Side-chain changes in a minibinder against MrdA

The target is the bacterial peptidoglycan D,D-transpeptidase MrdA.

Target sequence: MANRQALKDLQIRLAERLQLARTEGVAPSWLAVEVGANHYLFSMAQAGEIFPWVSTHPVPYTKSWFLGVANLRGGLFGVVDLESHLTGPAAVPRRAAPNKESMLVTLNASLEVNCALLVDRLAGMRNQKAFTAFAPKLPESPDYFGNRYTDHAGVVWQEIDLQLLAQQSSFLTLGA

Starting binder: QRERDLRVLGALSPLVRELLDKNGGEPTQESYIIAKDFVRRNLPESPSMEISLTVYESFEFFRKNQ

Nothing here has been measured: the structures and all effects on binding are a model's predictions.

1. The first variant combines S13→F in binder helix 1 with S46→E in a loop. S13 touches target L7 and hydrogen-bonds to Q11; S46 hydrogen-bonds to target R22. The variant is predicted to gain affinity and becomes the running best. F13 lies against target L7, L10, Q11 and L14, while E46 meets L18 and forms a salt bridge with R22. Covering leucines with a ring and pairing opposite charges could both help, but their effects cannot be separated.

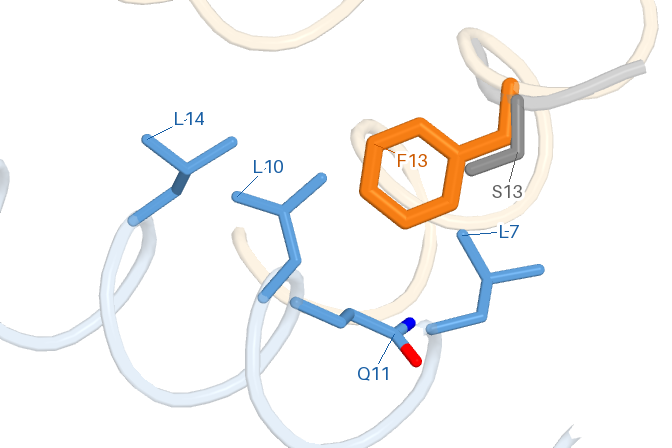
S13→F beside target L7, L10, Q11 and L14, with the old side chain gray, the new one orange and target residues blue. These views use one predicted model apiece and draw its polar contacts as dashes; some don't hold up in repeat predictions, and the text doesn't count them.

2. F61→V, in helix 3, replaces a ring that rests on target A2, A6, L7 and L10. The change has no appreciable effect on predicted binding and is not kept. Valine reaches only L10, suggesting that the ring's other contacts add little.

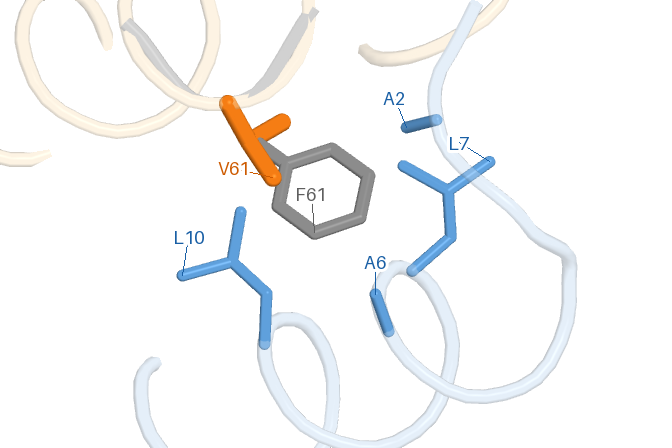
F61→V with target A2, A6, L7 and L10.

3. S31→A in helix 2 comes with L53→M in helix 3. S31 has no lasting contact with the target, whereas L53 sits among target R17, L31, M44 and I50. Computed binding comes out stronger, and both changes join the running best. A31 still makes no regular contact. M53 fits against target L31, G124 and M125, and its backbone hydrogen-bonds to R17. Flexible methionine may suit this largely nonpolar site, though alanine could also help by stabilizing its helix.

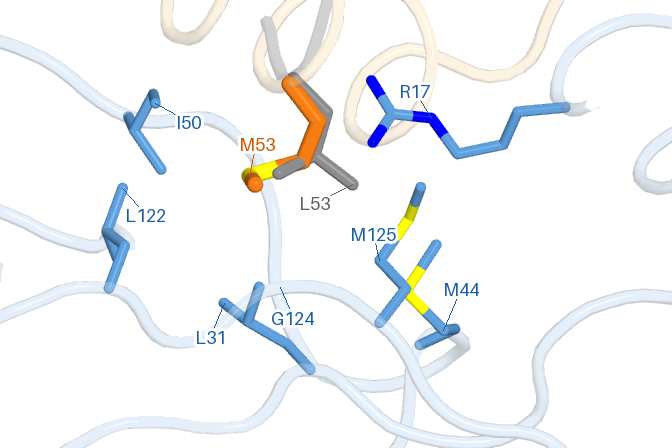
L53→M among target R17, L31, M44, I50, G124 and M125.

4. K36→R in helix 2 is paired with F61→Y. K36 forms a salt bridge with target E49 and a hydrogen bond to the I50 backbone, close to the like-charged R73; F61 touches target A6, L7 and L10. The changes render the binder less potent in the prediction and are dropped. Both new residues keep those contacts, and R36 adds target F51, but binder S52 loses its hydrogen bond to the target I50 backbone. That loss may matter, though the contacts give no clear explanation.

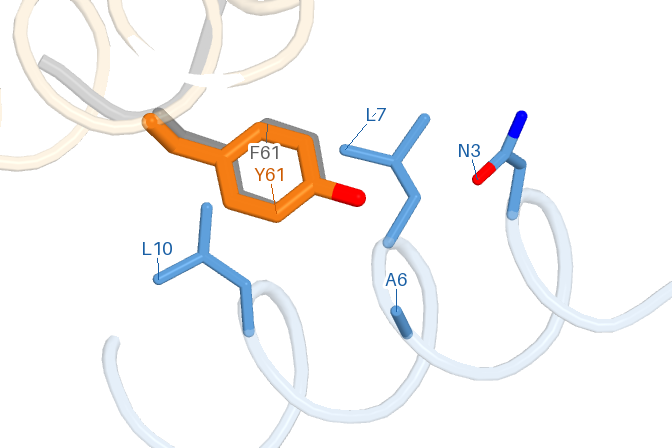
F61→Y with target N3, A6, L7 and L10.

5. I33→E and M53→E introduce acids into helices 2 and 3. I33 leans on target R73, and the M53 side chain on target L31, G124 and M125. This variant is expected to lose a great deal of affinity and is discarded. It cannot be placed reliably on the target, so there are no new contacts to read. Burying a charge at position 53 is a plausible cause, but E33 may contribute.

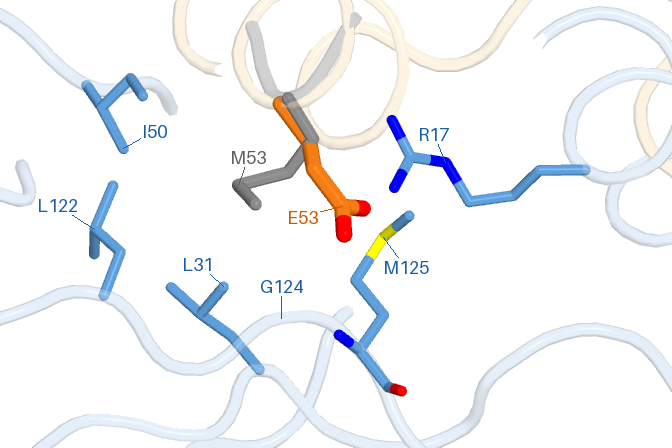
M53→E, laid onto the earlier design's pose, with target R17, L31, I50 and M125.

6. P27→S alters a loop residue that only grazes target P52. It leaves modelled binding essentially unchanged, and the running best stands. Serine is just as peripheral, so there is probably little to gain or lose in the exchange.

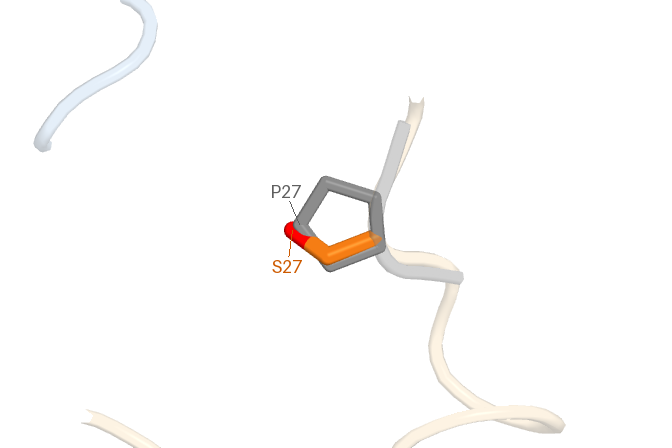
P27→S, with no target residue near enough to draw.

7. Y32→Q replaces a helix 2 ring lying across target I50, P52 and M103. Predicted binding comes out weaker than for the running best, so tyrosine stays. Glutamine retains only the P52 contact. This nonpolar patch appears to need a broader, more hydrophobic surface than an amide offers.

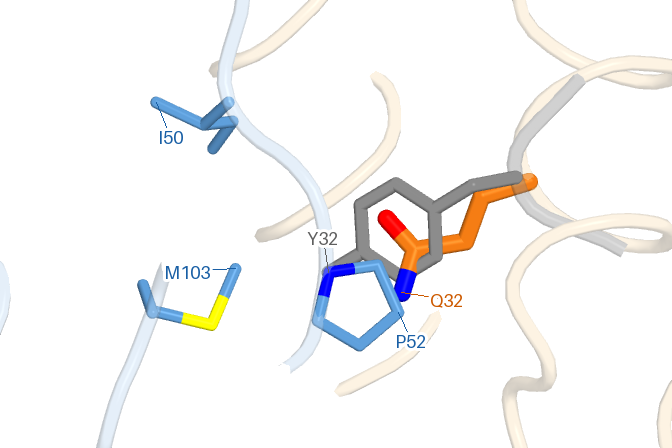
Y32→Q with target I50, P52 and M103.

8. K36→F exchanges the lysine that engages target E49 and the I50 backbone, near R73. It renders the binder neither more nor less potent in the model and is not kept. F36 simply rests against target E49. Losing the salt bridge and hydrogen bond may be offset by removing the repulsion with R73.

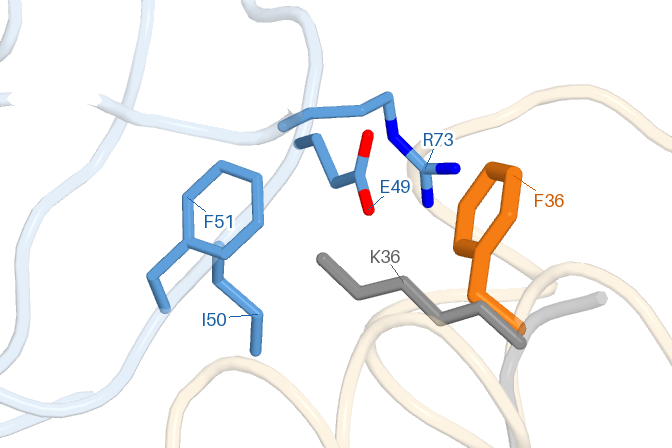
K36→F with target E49, I50, F51 and R73.

9. T54→I changes a helix 3 residue at the edge of contact with target L14, R17 and L18. The variant is predicted to gain affinity and becomes the running best. I54 settles against target L18, although binder M49 and E50 give up some packing. Isoleucine keeps threonine's branched shape but is larger and lacks the hydroxyl, which probably suits the facing leucine.

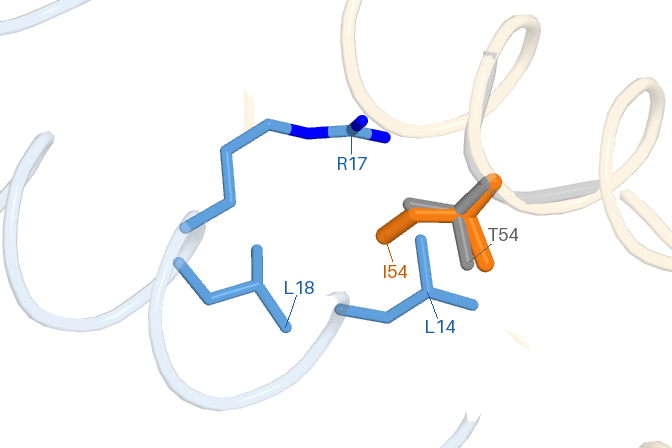
T54→I with target L14, R17 and L18.

10. F13→W comes with S52→N in helix 3. F13 covers target L7, L10, Q11 and L14; S52 touches target I50 and hydrogen-bonds to its backbone. Together the changes have no real effect on predicted binding, and neither is retained. W13 loses target L14, while N52 preserves the hydrogen bond and adds contact with E49. Each seems to do roughly its predecessor's job, though opposing effects could cancel.

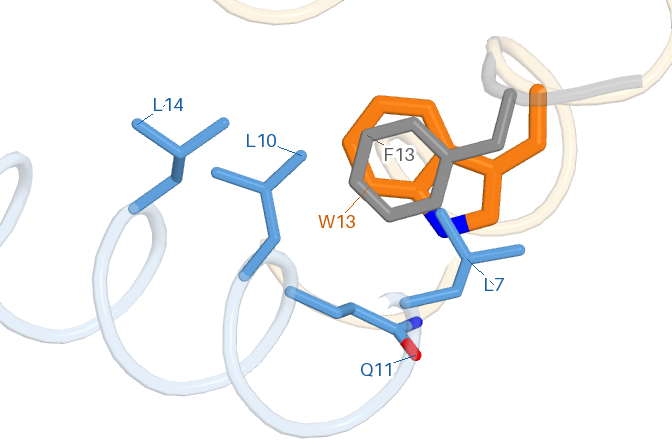
F13→W with target L7, L10, Q11 and L14.

11. F13→M is combined with Y56→P in helix 3. F13 sits on the target leucines around Q11, while Y56 contacts target I50, M103 and L122 and hydrogen-bonds to the L122 backbone. Computed binding comes out far weaker, and the running best is unchanged. M13 holds target L7, L10 and Q11, but P56 only touches L122, without the hydrogen bond. Proline is the likelier cause, since it removes the ring and tends to disrupt a helix, but it is not tested alone.

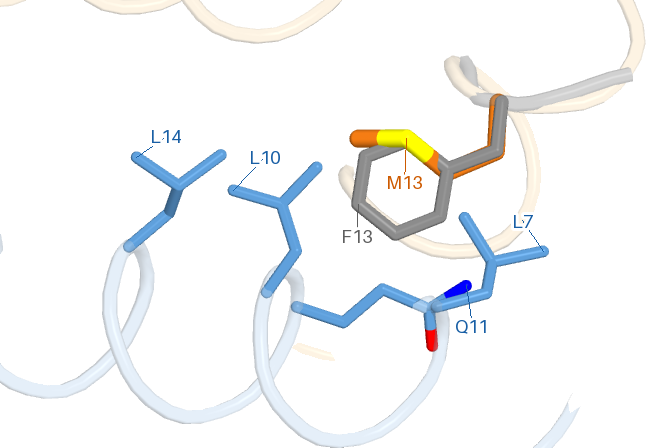
F13→M with target L7, L10, Q11 and L14.

12. R2→Y and S58→W put rings into helices 1 and 3. R2 only brushes target I12, E16 and Q19, and S58 scarcely reaches L14. The pair leaves predicted potency about where it was and is set aside. Y2 meets target A15, E16 and Q19. W58 covers target L7, L10, Q11 and L14, but binder F13 loses the last three of these, so one ring apparently just takes over from another.

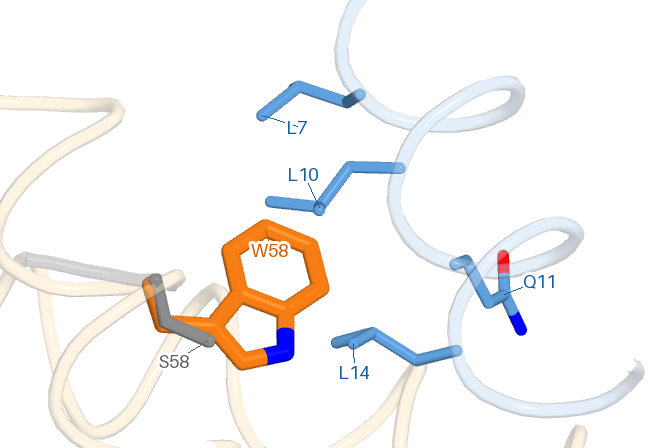
S58→W with target L7, L10, Q11 and L14.

13. F13→A accompanies E57→F in helix 3. F13 occupies the target's leucine patch, and E57 forms salt bridges with target R13 and R17. The variant is expected to lose affinity and is not carried forward. A13 reaches only target L7, while F57 lies against L14 and R17 with no charge to pair. The uncovered leucines, the missing salt bridges or both could account for the loss.

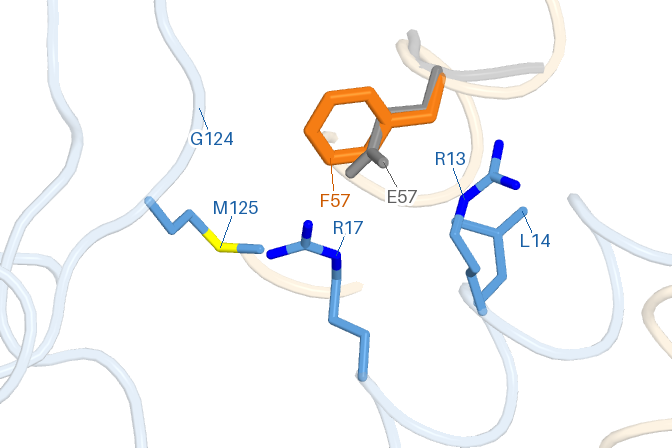
E57→F with target R13, L14, R17, G124 and M125.

14. S52→A and I54→P both fall in helix 3, where S52 hydrogen-bonds to the target I50 backbone and I54 contacts target L18. Introduced together, they severely impair predicted binding and are rejected. The model finds no dependable arrangement for the complex. Proline probably distorts this central helix, and alanine cannot make serine's side-chain hydrogen bond.

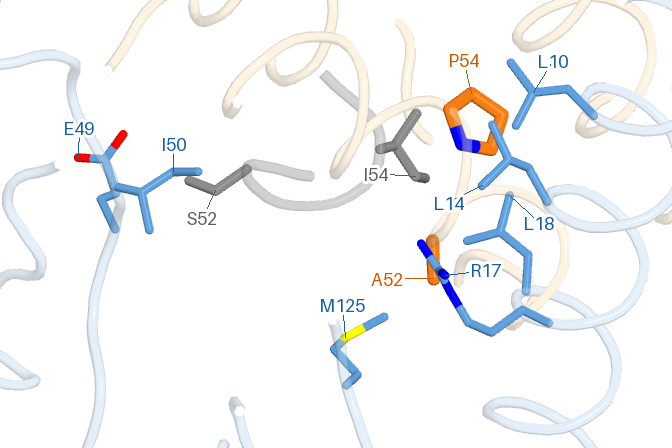
S52→A and I54→P, laid onto the earlier design's pose, with target L14, R17, L18, E49 and I50.

15. G10→S in helix 1 is paired with S48→L in helix 3. G10 makes only glancing contact with target Q11, as does S48 with G48 and E49. Modelled binding comes out about equal to the running best, which stays. S10 hydrogen-bonds to target Q11 and L48 rests on E49, but binder E50 loses its salt bridge with target R17. The new contacts may be worth little, or may be balanced by that loss.

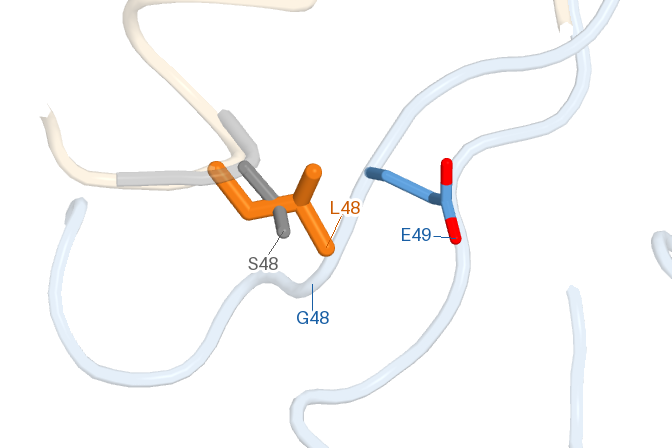
S48→L with target G48 and E49.

16. I33→R comes with M49→F in helix 3. I33 touches target F51 and R73; M49 nestles among target L31, M44, A47, E49 and I50 and shares a backbone hydrogen bond with G48. The changes render the binder far less potent in the prediction and are dropped. R33 hardly reaches target R73, F49 keeps most of the packing but not the hydrogen bond, and binder Q29 loses its hold on target N71, L72 and R73. Repulsion between the arginines, a rigid ring fitting poorly, or both may be responsible.

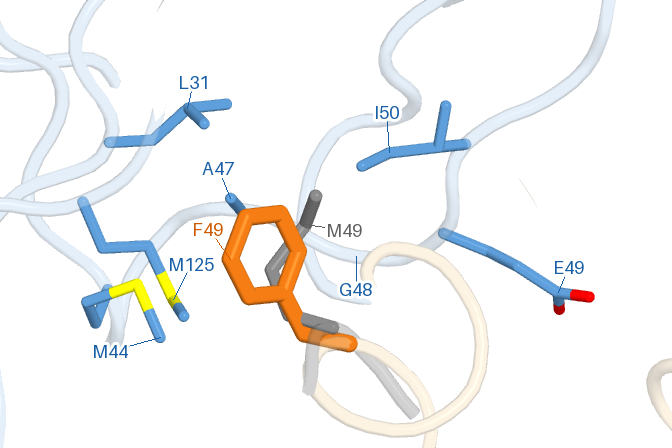
M49→F among target L31, M44, A47, G48, E49 and I50.

The best design overall is variant 9, which carries S13→F, S31→A, S46→E, L53→M and T54→I and is predicted to bind far better than the starting binder.

Final binder: QRERDLRVLGALFPLVRELLDKNGGEPTQEAYIIAKDFVRRNLPEEPSMEISMIVYESFEFFRKNQ

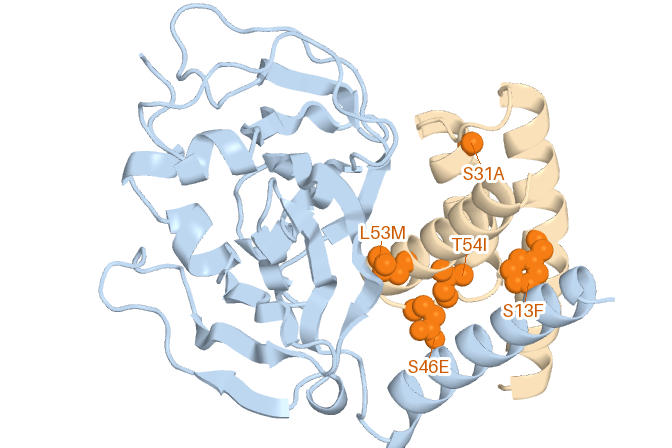
The final complex, with the target pale blue, the binder pale orange and side chains that differ from the start as orange spheres.

Against this target, the predictions favor nonpolar cover on two surfaces. Along the target helix bearing L7, L10, L14 and L18, that means an aromatic residue at binder position 13 and isoleucine at 54, the only gain traced to a single change. On the neighboring strands, it means methionines at binder positions 49 and 53 around target L31, and tyrosines at 32 and 56 over target I50 and M103. Of these four, only Y32 is tested alone.

Around that core, the favored design has binder E46, E50 and E57 facing target arginines, a nonpolar I33 beside target F51 and R73, and binder Q29 and S52 hydrogen-bonding to the target backbone. Binder positions 27, 36 and 61 each tolerate at least one quite different side chain, while extra contacts at the rim or a second ring on the same leucines bring no predicted gain. Although the evidence comes from paired changes, the predictions argue against proline within helix 3, charge at positions 33 and 53, a ring at 49, and shrinking residue 13 while removing the acid at 57.